Nanobody against the periplasmic LPS export protein LptC from Colwelliaceae

An exposed tyrosine on a β-strand is the hub of this site: five residues of the starting nanobody touch it, from all three CDRs and the framework. It belongs to LptC, which in Gram-negative bacteria helps carry lipopolysaccharide from the inner membrane towards the outer one. Structures and binding effects on this page are all computed predictions; none has been measured.

Target, LptC (possibly one domain of it): MSKVFSKYIIAIYFYVGLVASATGHTYFFGVSDLNVNPKTQRIEIIHQYTGHDIENAIAEGKQIHFSAEHKNYDLYIQQYFEQQFTLTQNKIKVPLNWLGFEVISGKIIAYQESTQQTFLSQMVVKNAILTDTYPKQVNTVNFQGVDLQGKAFFGSLTFDHRSKEEKITSQLVHE
Starting nanobody: DVQLQASGGGSVQAGGSLRLSCVASQNIFSSVAAGWYRQVPGSQRERVALIFGDNIFYAGSVEGRFTISRDNAKNSIYLQMNNLKPEDSAVYYCRALRGRSYWGQGTQVTVSS

The two are predicted to dock like this:
Amino acid sequence: MSKVFSKYIIAIYFYVGLVASATGHTYFFGVSDLNVNPKTQRIEIIHQYTGHDIENAIAEGKQIHFSAEHKNYDLYIQQYFEQQFTLTQNKIKVPLNWLGFEVISGKIIAYQESTQQTFLSQMVVKNAILTDTYPKQVNTVNFQGVDLQGKAFFGSLTFDHRSKEEKITSQLVHE
Amino acid sequence: DVQLQASGGGSVQAGGSLRLSCVASQNIFSSVAAGWYRQVPGSQRERVALIFGDNIFYAGSVEGRFTISRDNAKNSIYLQMNNLKPEDSAVYYCRALRGRSYWGQGTQVTVSS
């Protein structure tokens, strides 16, 4: 009885150990939504990223221990998003107001809003969030708004460590 | 300096309704992420509902029963709470996110079985 259990226990333990050794990050996706609010004419931005990954990226970049108990936790999160995500139109950086963030179910959900600017057409989006820390990171930016003629358009852009800047054009809108 | 005043709490039996109000001292709710949070003594404060522009988020435990709304002309956000349950009993806080957090004082909600 003991030798038979020992044989199966070793096999089960080896299988579990192999799976545990392979449990690195296998899901490297982030999403940002850009919506032009028709009432305010501002771009509303919602970022959703794995919280632990953002914390690790900040810790690595600053060479510090970094967690929710850190005295500068909120500030460093803000600085990271402001550095890694920008909007440019006509070669001029679009000013963004940082509204804050929350941690919900292991995700950081961050909120920004443009100070002005109502049109997404020809805007250059920089999104380098997590792409230097995790080479497998893929980020999607979904956008919704109106063009200069008031016609609704929407679409998405994809970013990774090799493509950190993408331009919103009419060619990206289906229909 | 932004100040938030929450009100509308009270006691109600299960199945009842309440409406919470949060009034800001300045016209800020058009350009912030704002919402309602609740806390039972000894627990962490949890998000109940949040509004940001046209985006609305609810905790799963209140979805379908609670409705957040905003009235920018009155510098206010609201939480309509329907079909209240004893587990909804908590102190409810409003919050505005605008570079930092601004919190209202709490309003007590007590739901008896």

Residues are numbered sequentially along each chain shown, not by an antibody scheme. The tyrosine is target Y111, and binder residues A33, R47, L50, F52 and L97 all reach it. Nearby, target E102 is an acidic anchor, forming salt bridges with binder R47 and R95 and an H-bond with binder Y37. Target I46 offers a greasy patch to binder F52, N55 and F57. At target W98 and L99, the backbone pairs with the backbone of the binder's CDR3. Each mutant below is built on the running best, at first the starting nanobody, and replaces it only if it ranks better.

The first mutant carries G53K in CDR2. G53 has no side chain and only grazes target N37 and E44. The mutant ranks far worse, and the model no longer settles on a trustworthy pose. Lysine could pair with E44 in principle, but there is probably too little room for a side chain here.

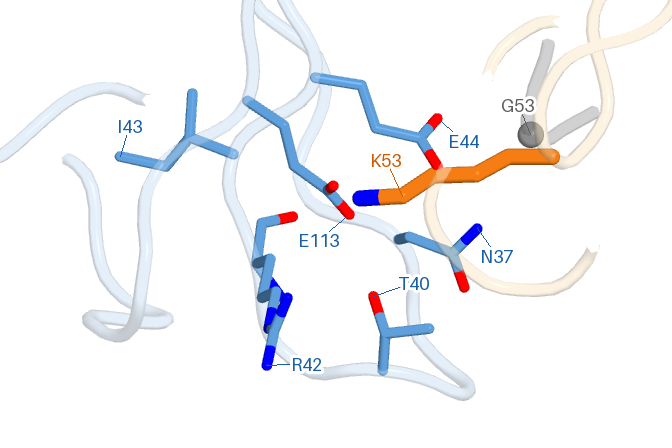
Close-up of G53K laid onto the earlier design's pose, with the old side chain gray, the new one orange and target residues, including N37, R42 and E44, blue. Only one of the repeated predictions is pictured each time, with dashes for its possible hydrogen bonds; the text goes by what most predictions agree on, which may be fewer bonds.

V32M is a mutation in CDR1, where V32 makes slight contact with target L99. It is predicted to be tolerated, ranking about level with the running best, which stays unchanged. M32 touches L99 just as lightly, and exchanging one nonpolar side chain for another at the rim probably alters little.

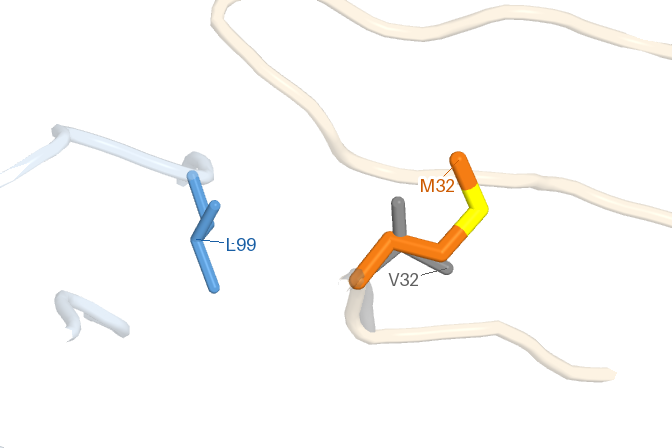
Close-up of V32M beside target L99.

R98E reverses a charge in CDR3. R98 is held to target L99 by a backbone-to-backbone H-bond, and its side chain has no listed partner. The mutant ranks worse. E98 keeps the backbone H-bond, but N55, away in CDR2, loses its contact with target I46. The contacts do not show how the two changes are linked, so the cause stays open.

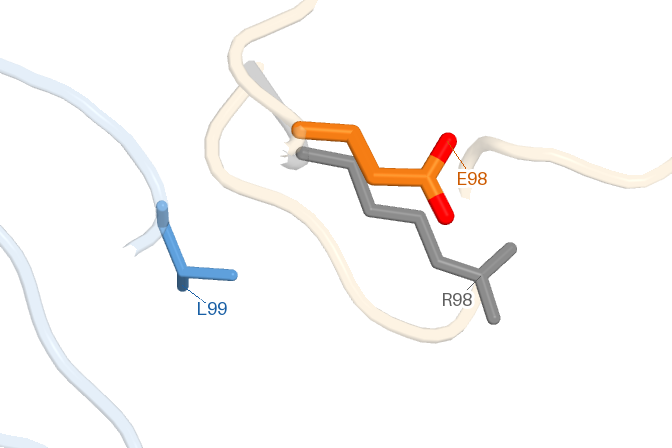
Close-up of R98E beside target L99.

Next to it in CDR3, G99F alters a glycine whose backbone H-bonds to the backbone of target W98 and L99. The mutation is computed to be strongly unfavorable, and no reliable pose remains. A large ring probably does not fit where the two backbones run so close together.

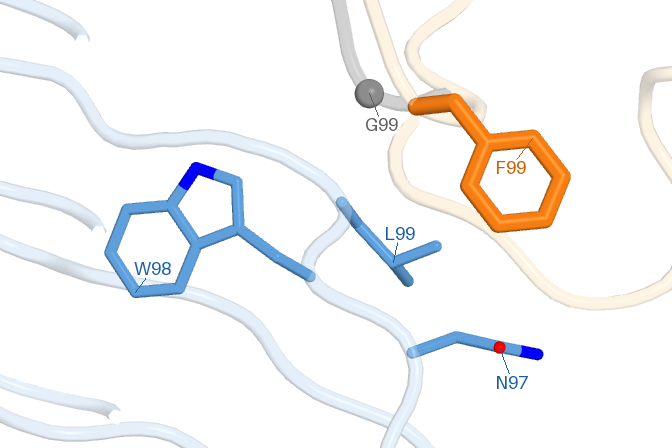
Close-up of G99F laid onto the earlier design's pose, with target N97, W98 and L99.

G99E tests an acidic side chain at the same glycine, with the same backbone H-bonds at stake. It is predicted to be severely damaging, again leaving the model without a pose it trusts. Glutamate is bulky too, and it brings a charge close to nonpolar W98 and L99.

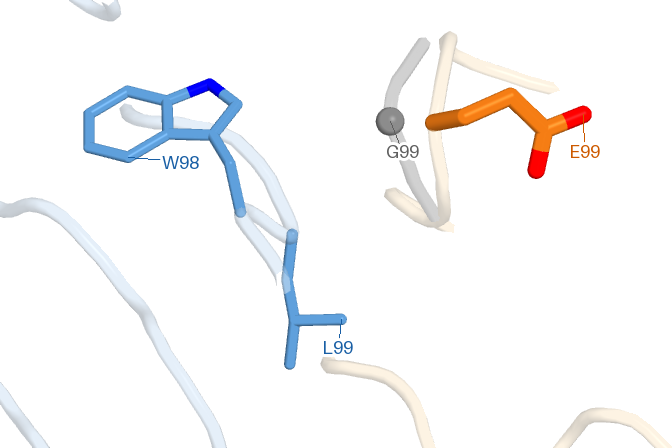
Close-up of G99E laid onto the earlier design's pose, with target W98 and L99.

F57W enlarges an aromatic residue at the end of CDR2, where F57 rests against target I46. This mutant is predicted to bind far worse, and its placement on the target becomes uncertain. Tryptophan is also aromatic and mostly nonpolar, so its extra size is the likelier problem.

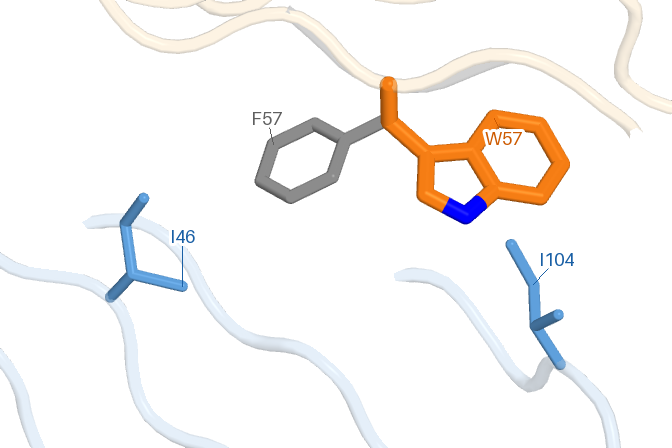
Close-up of F57W laid onto the earlier design's pose, with target I46 and I104.

D54E lengthens an acidic side chain in CDR2. D54 lightly touches target N37, P38 and E44. The mutant ranks better and becomes the running best. E54 now lies against P38, and the simplest reading is that the longer side chain reaches the loop more fully.

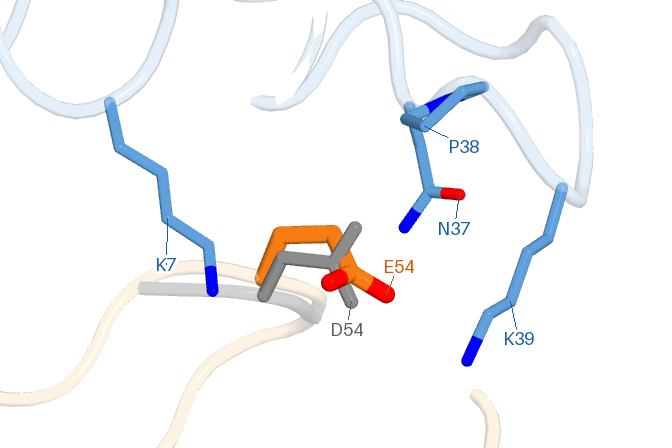
Close-up of D54E, the old binder laid onto the new pose, with target K7, N37, P38 and K39.

With E54 in place, L97T changes the CDR3 leucine that sits against target Y111. The mutant falls far behind the running best, and the model loses confidence in how it docks. Threonine is smaller and more polar, so it probably gives the tyrosine too little nonpolar surface.

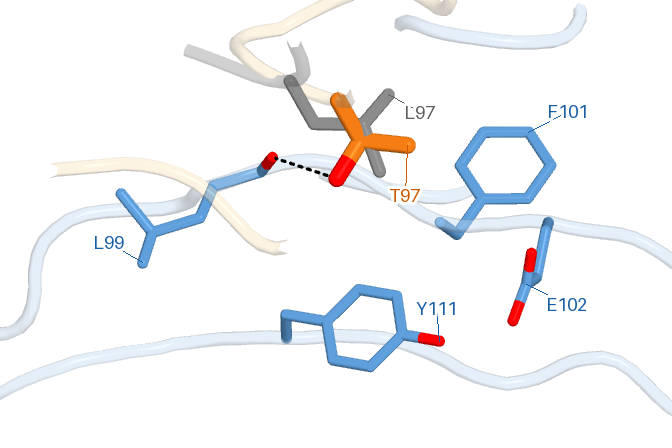
Close-up of L97T, with target L99, F101, E102 and Y111.

L50Y puts a ring at the base of CDR2, where L50 also contacts target Y111. It is computed to be highly unfavorable, with no dependable pose. Tyrosine is larger than leucine and carries a polar hydroxyl, and either feature may be out of place in this position.

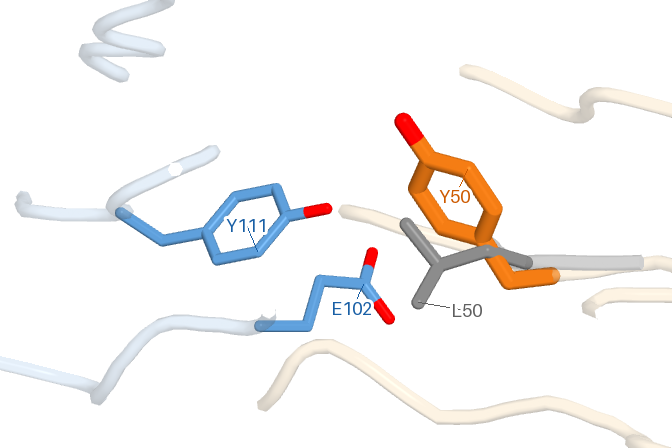
Close-up of L50Y, with target E102 and Y111.

G53A adds a single methyl group to the CDR2 glycine that skims target N37 and E44. The mutant ranks far worse, and its pose cannot be trusted. Alanine is small and uncharged, so neither great length nor charge is needed to cause trouble here. The position seems to require glycine itself, for its lack of a side chain or for the backbone freedom that comes with it.

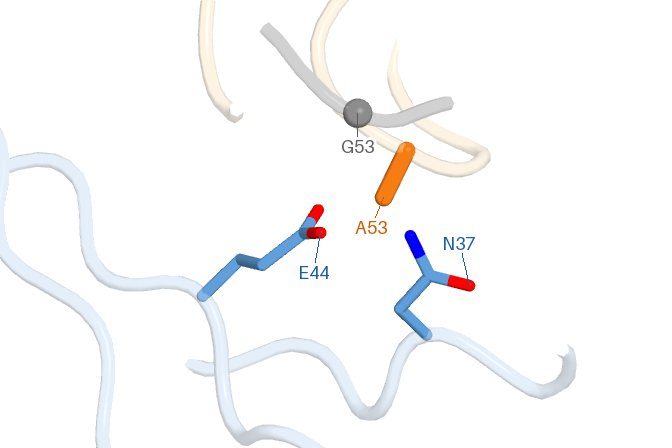
Close-up of G53A, with target N37 and E44.

L97F replaces the CDR3 leucine at target Y111 with an aromatic residue. The mutation is predicted to be highly advantageous: the mutant ranks far better and becomes the running best, now carrying E54 and F97. F97 keeps Y111 and also covers L99, G100, F101 and E102. A broad, nonpolar ring probably suits this stretch, which includes two aromatic residues.

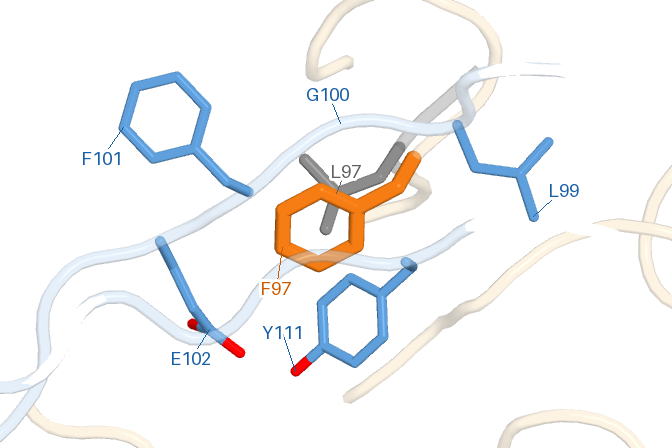
Close-up of L97F, with target L99, G100, F101, E102 and Y111.

G99V places a branched nonpolar side chain at the CDR3 glycine, whose backbone H-bond in the running best is with target L99 alone. The mutant is predicted to bind far worse, and the modelled complex is no longer credible. Valine is uncharged and smaller than phenylalanine, which suggests that even moderate bulk is too much at this backbone contact.

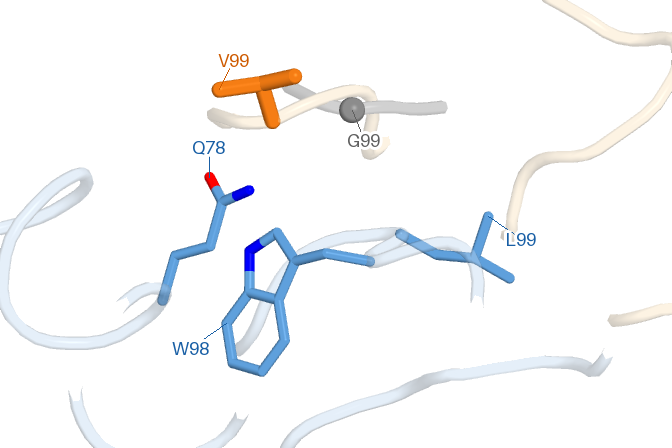
Close-up of G99V, with target Q78, W98 and L99.

G53R brings a long, positively charged side chain to the CDR2 glycine beside target N37 and E44. It ranks far worse than the running best, with no pose worth trusting. Any attraction to E44 evidently does not make up for the loss of glycine in the model.

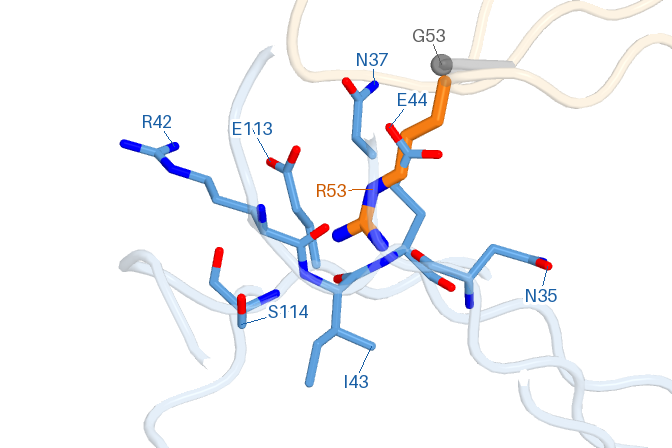
Close-up of G53R laid onto the earlier design's pose, with target N35, N37, R42, E44 and E113 among the residues drawn.

F97P exchanges the ring that spans target L99 to E102 and Y111 for proline. The mutation is computed to be deeply unfavorable, and the docking becomes unreliable. Proline is nonpolar but small, with no aromatic ring, and it stiffens the backbone. Any of these could be to blame.

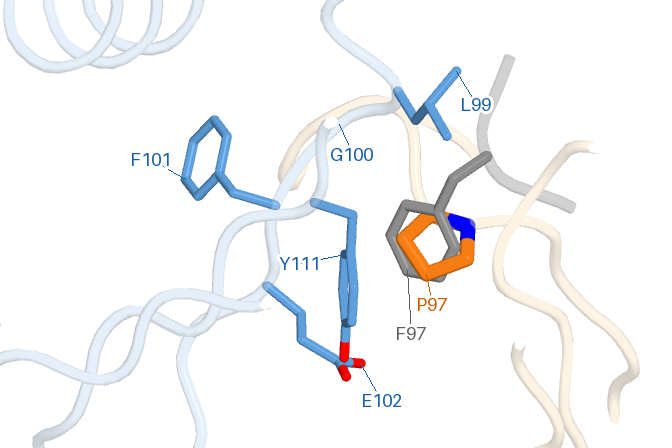
Close-up of F97P, with target L99, G100, F101, E102 and Y111.

L50Q keeps roughly the length of the CDR2 leucine against target Y111 but makes its end polar. The prediction is severely damaging, and a confident placement is lost. Since the size is similar, polarity is the likely fault: glutamine offers the tyrosine less nonpolar surface.

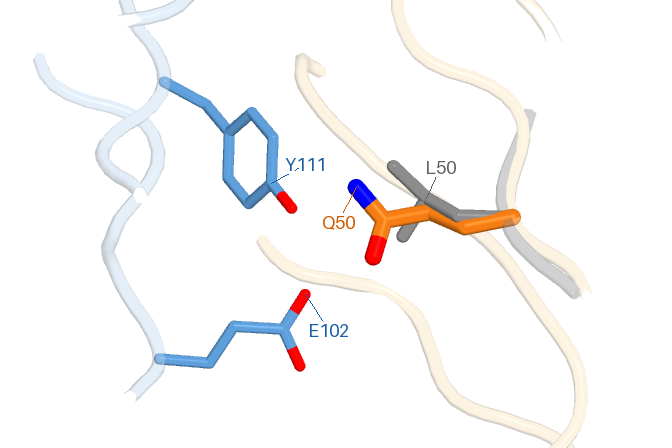
Close-up of L50Q laid onto the earlier design's pose, with target E102 and Y111.

R95K swaps one positive residue for another in CDR3, where R95 forms a salt bridge with target E102. The mutant ranks worse, though the model still places it. K95 only just meets E102, and the salt bridge is gone. Positive charge alone seems insufficient, and arginine's larger charged group may hold the glutamate better.

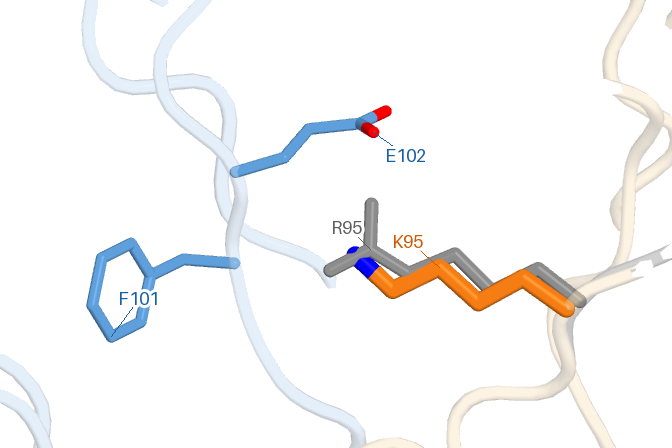
Close-up of R95K, with target F101 and E102.

E54I replaces the acidic CDR2 side chain that lies against target P38 with a nonpolar one. The mutant ranks better and takes over as the running best. I54 rests against N35 and N37, and its backbone forms an H-bond to E44. The contact with P38 is no longer listed. Removing a negative charge close to E44 may be part of the benefit.

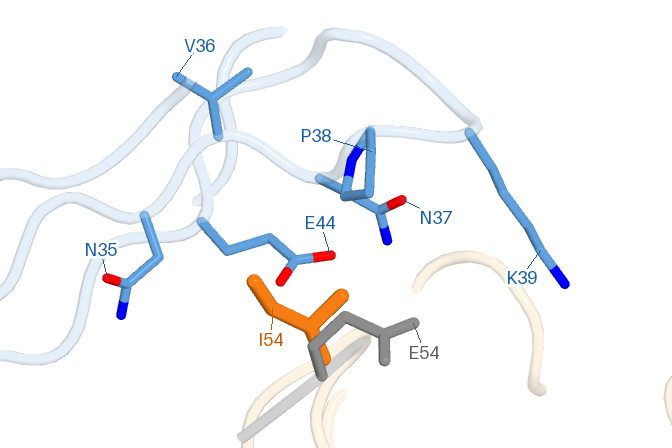
Close-up of E54I, with target N35, V36, N37, P38, K39 and E44.

R95G removes the CDR3 side chain that bridges to target E102. The mutant is predicted to bind far worse, and no convincing pose survives. Glycine can offer neither charge nor reach, so the salt bridge must go, and the added flexibility may also unsettle the loop.

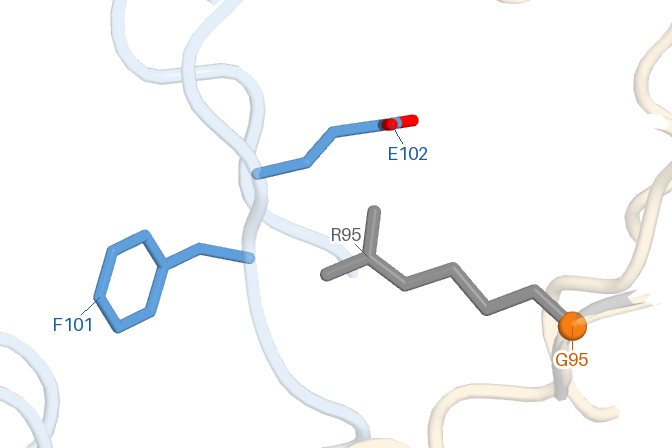
Close-up of R95G laid onto the earlier design's pose, with target F101 and E102.

The overall best is therefore the E54I mutant, which differs from the starting nanobody by I54 in place of D54 and F97 in place of L97. It ranks far better than the start, and its modelled interface is confident. N55 now also forms H-bonds with target N35 and E44, while keeping its contact with I46.

Final nanobody: DVQLQASGGGSVQAGGSLRLSCVASQNIFSSVAAGWYRQVPGSQRERVALIFGINIFYAGSVEGRFTISRDNAKNSIYLQMNNLKPEDSAVYYCRAFRGRSYWGQGTQVTVSS

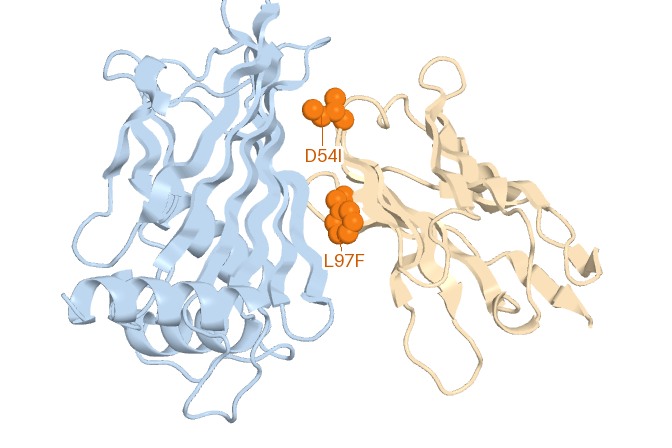
The whole final complex, with the target pale blue, the binder pale orange and the side chains that differ from the start shown as orange spheres.

For this target, the predictions favor a binder that covers Y111 with nonpolar surface and holds E102 with positive charge. Position 97 carries much of the first task and wants a large aromatic side chain: phenylalanine ranks well above leucine, while threonine and proline lose the pose. Position 50 meets the same tyrosine but favors leucine over both tyrosine and glutamine, so a compact, fully nonpolar side chain looks safest.

At E102, arginine at position 95 is the best choice tried. Lysine weakens the prediction and glycine undoes it. R47 and Y37 also hold this glutamate in the model, but neither has been varied, so their importance is only inferred.

Positions 53 and 99 are best left as glycine. Every replacement tried there, whether small or large, charged or not, costs the model its pose. At position 57, phenylalanine against I46 is preferred to the larger tryptophan.

Position 54, facing the N35 to P38 stretch and E44, has more freedom. Glutamate improves on aspartate and isoleucine improves on glutamate, so reach and a nonpolar character both seem useful, though three residues cannot separate size from charge. Position 32 is peripheral and accepts valine or methionine. At position 98 a negative charge is best avoided, although the contacts do not explain why.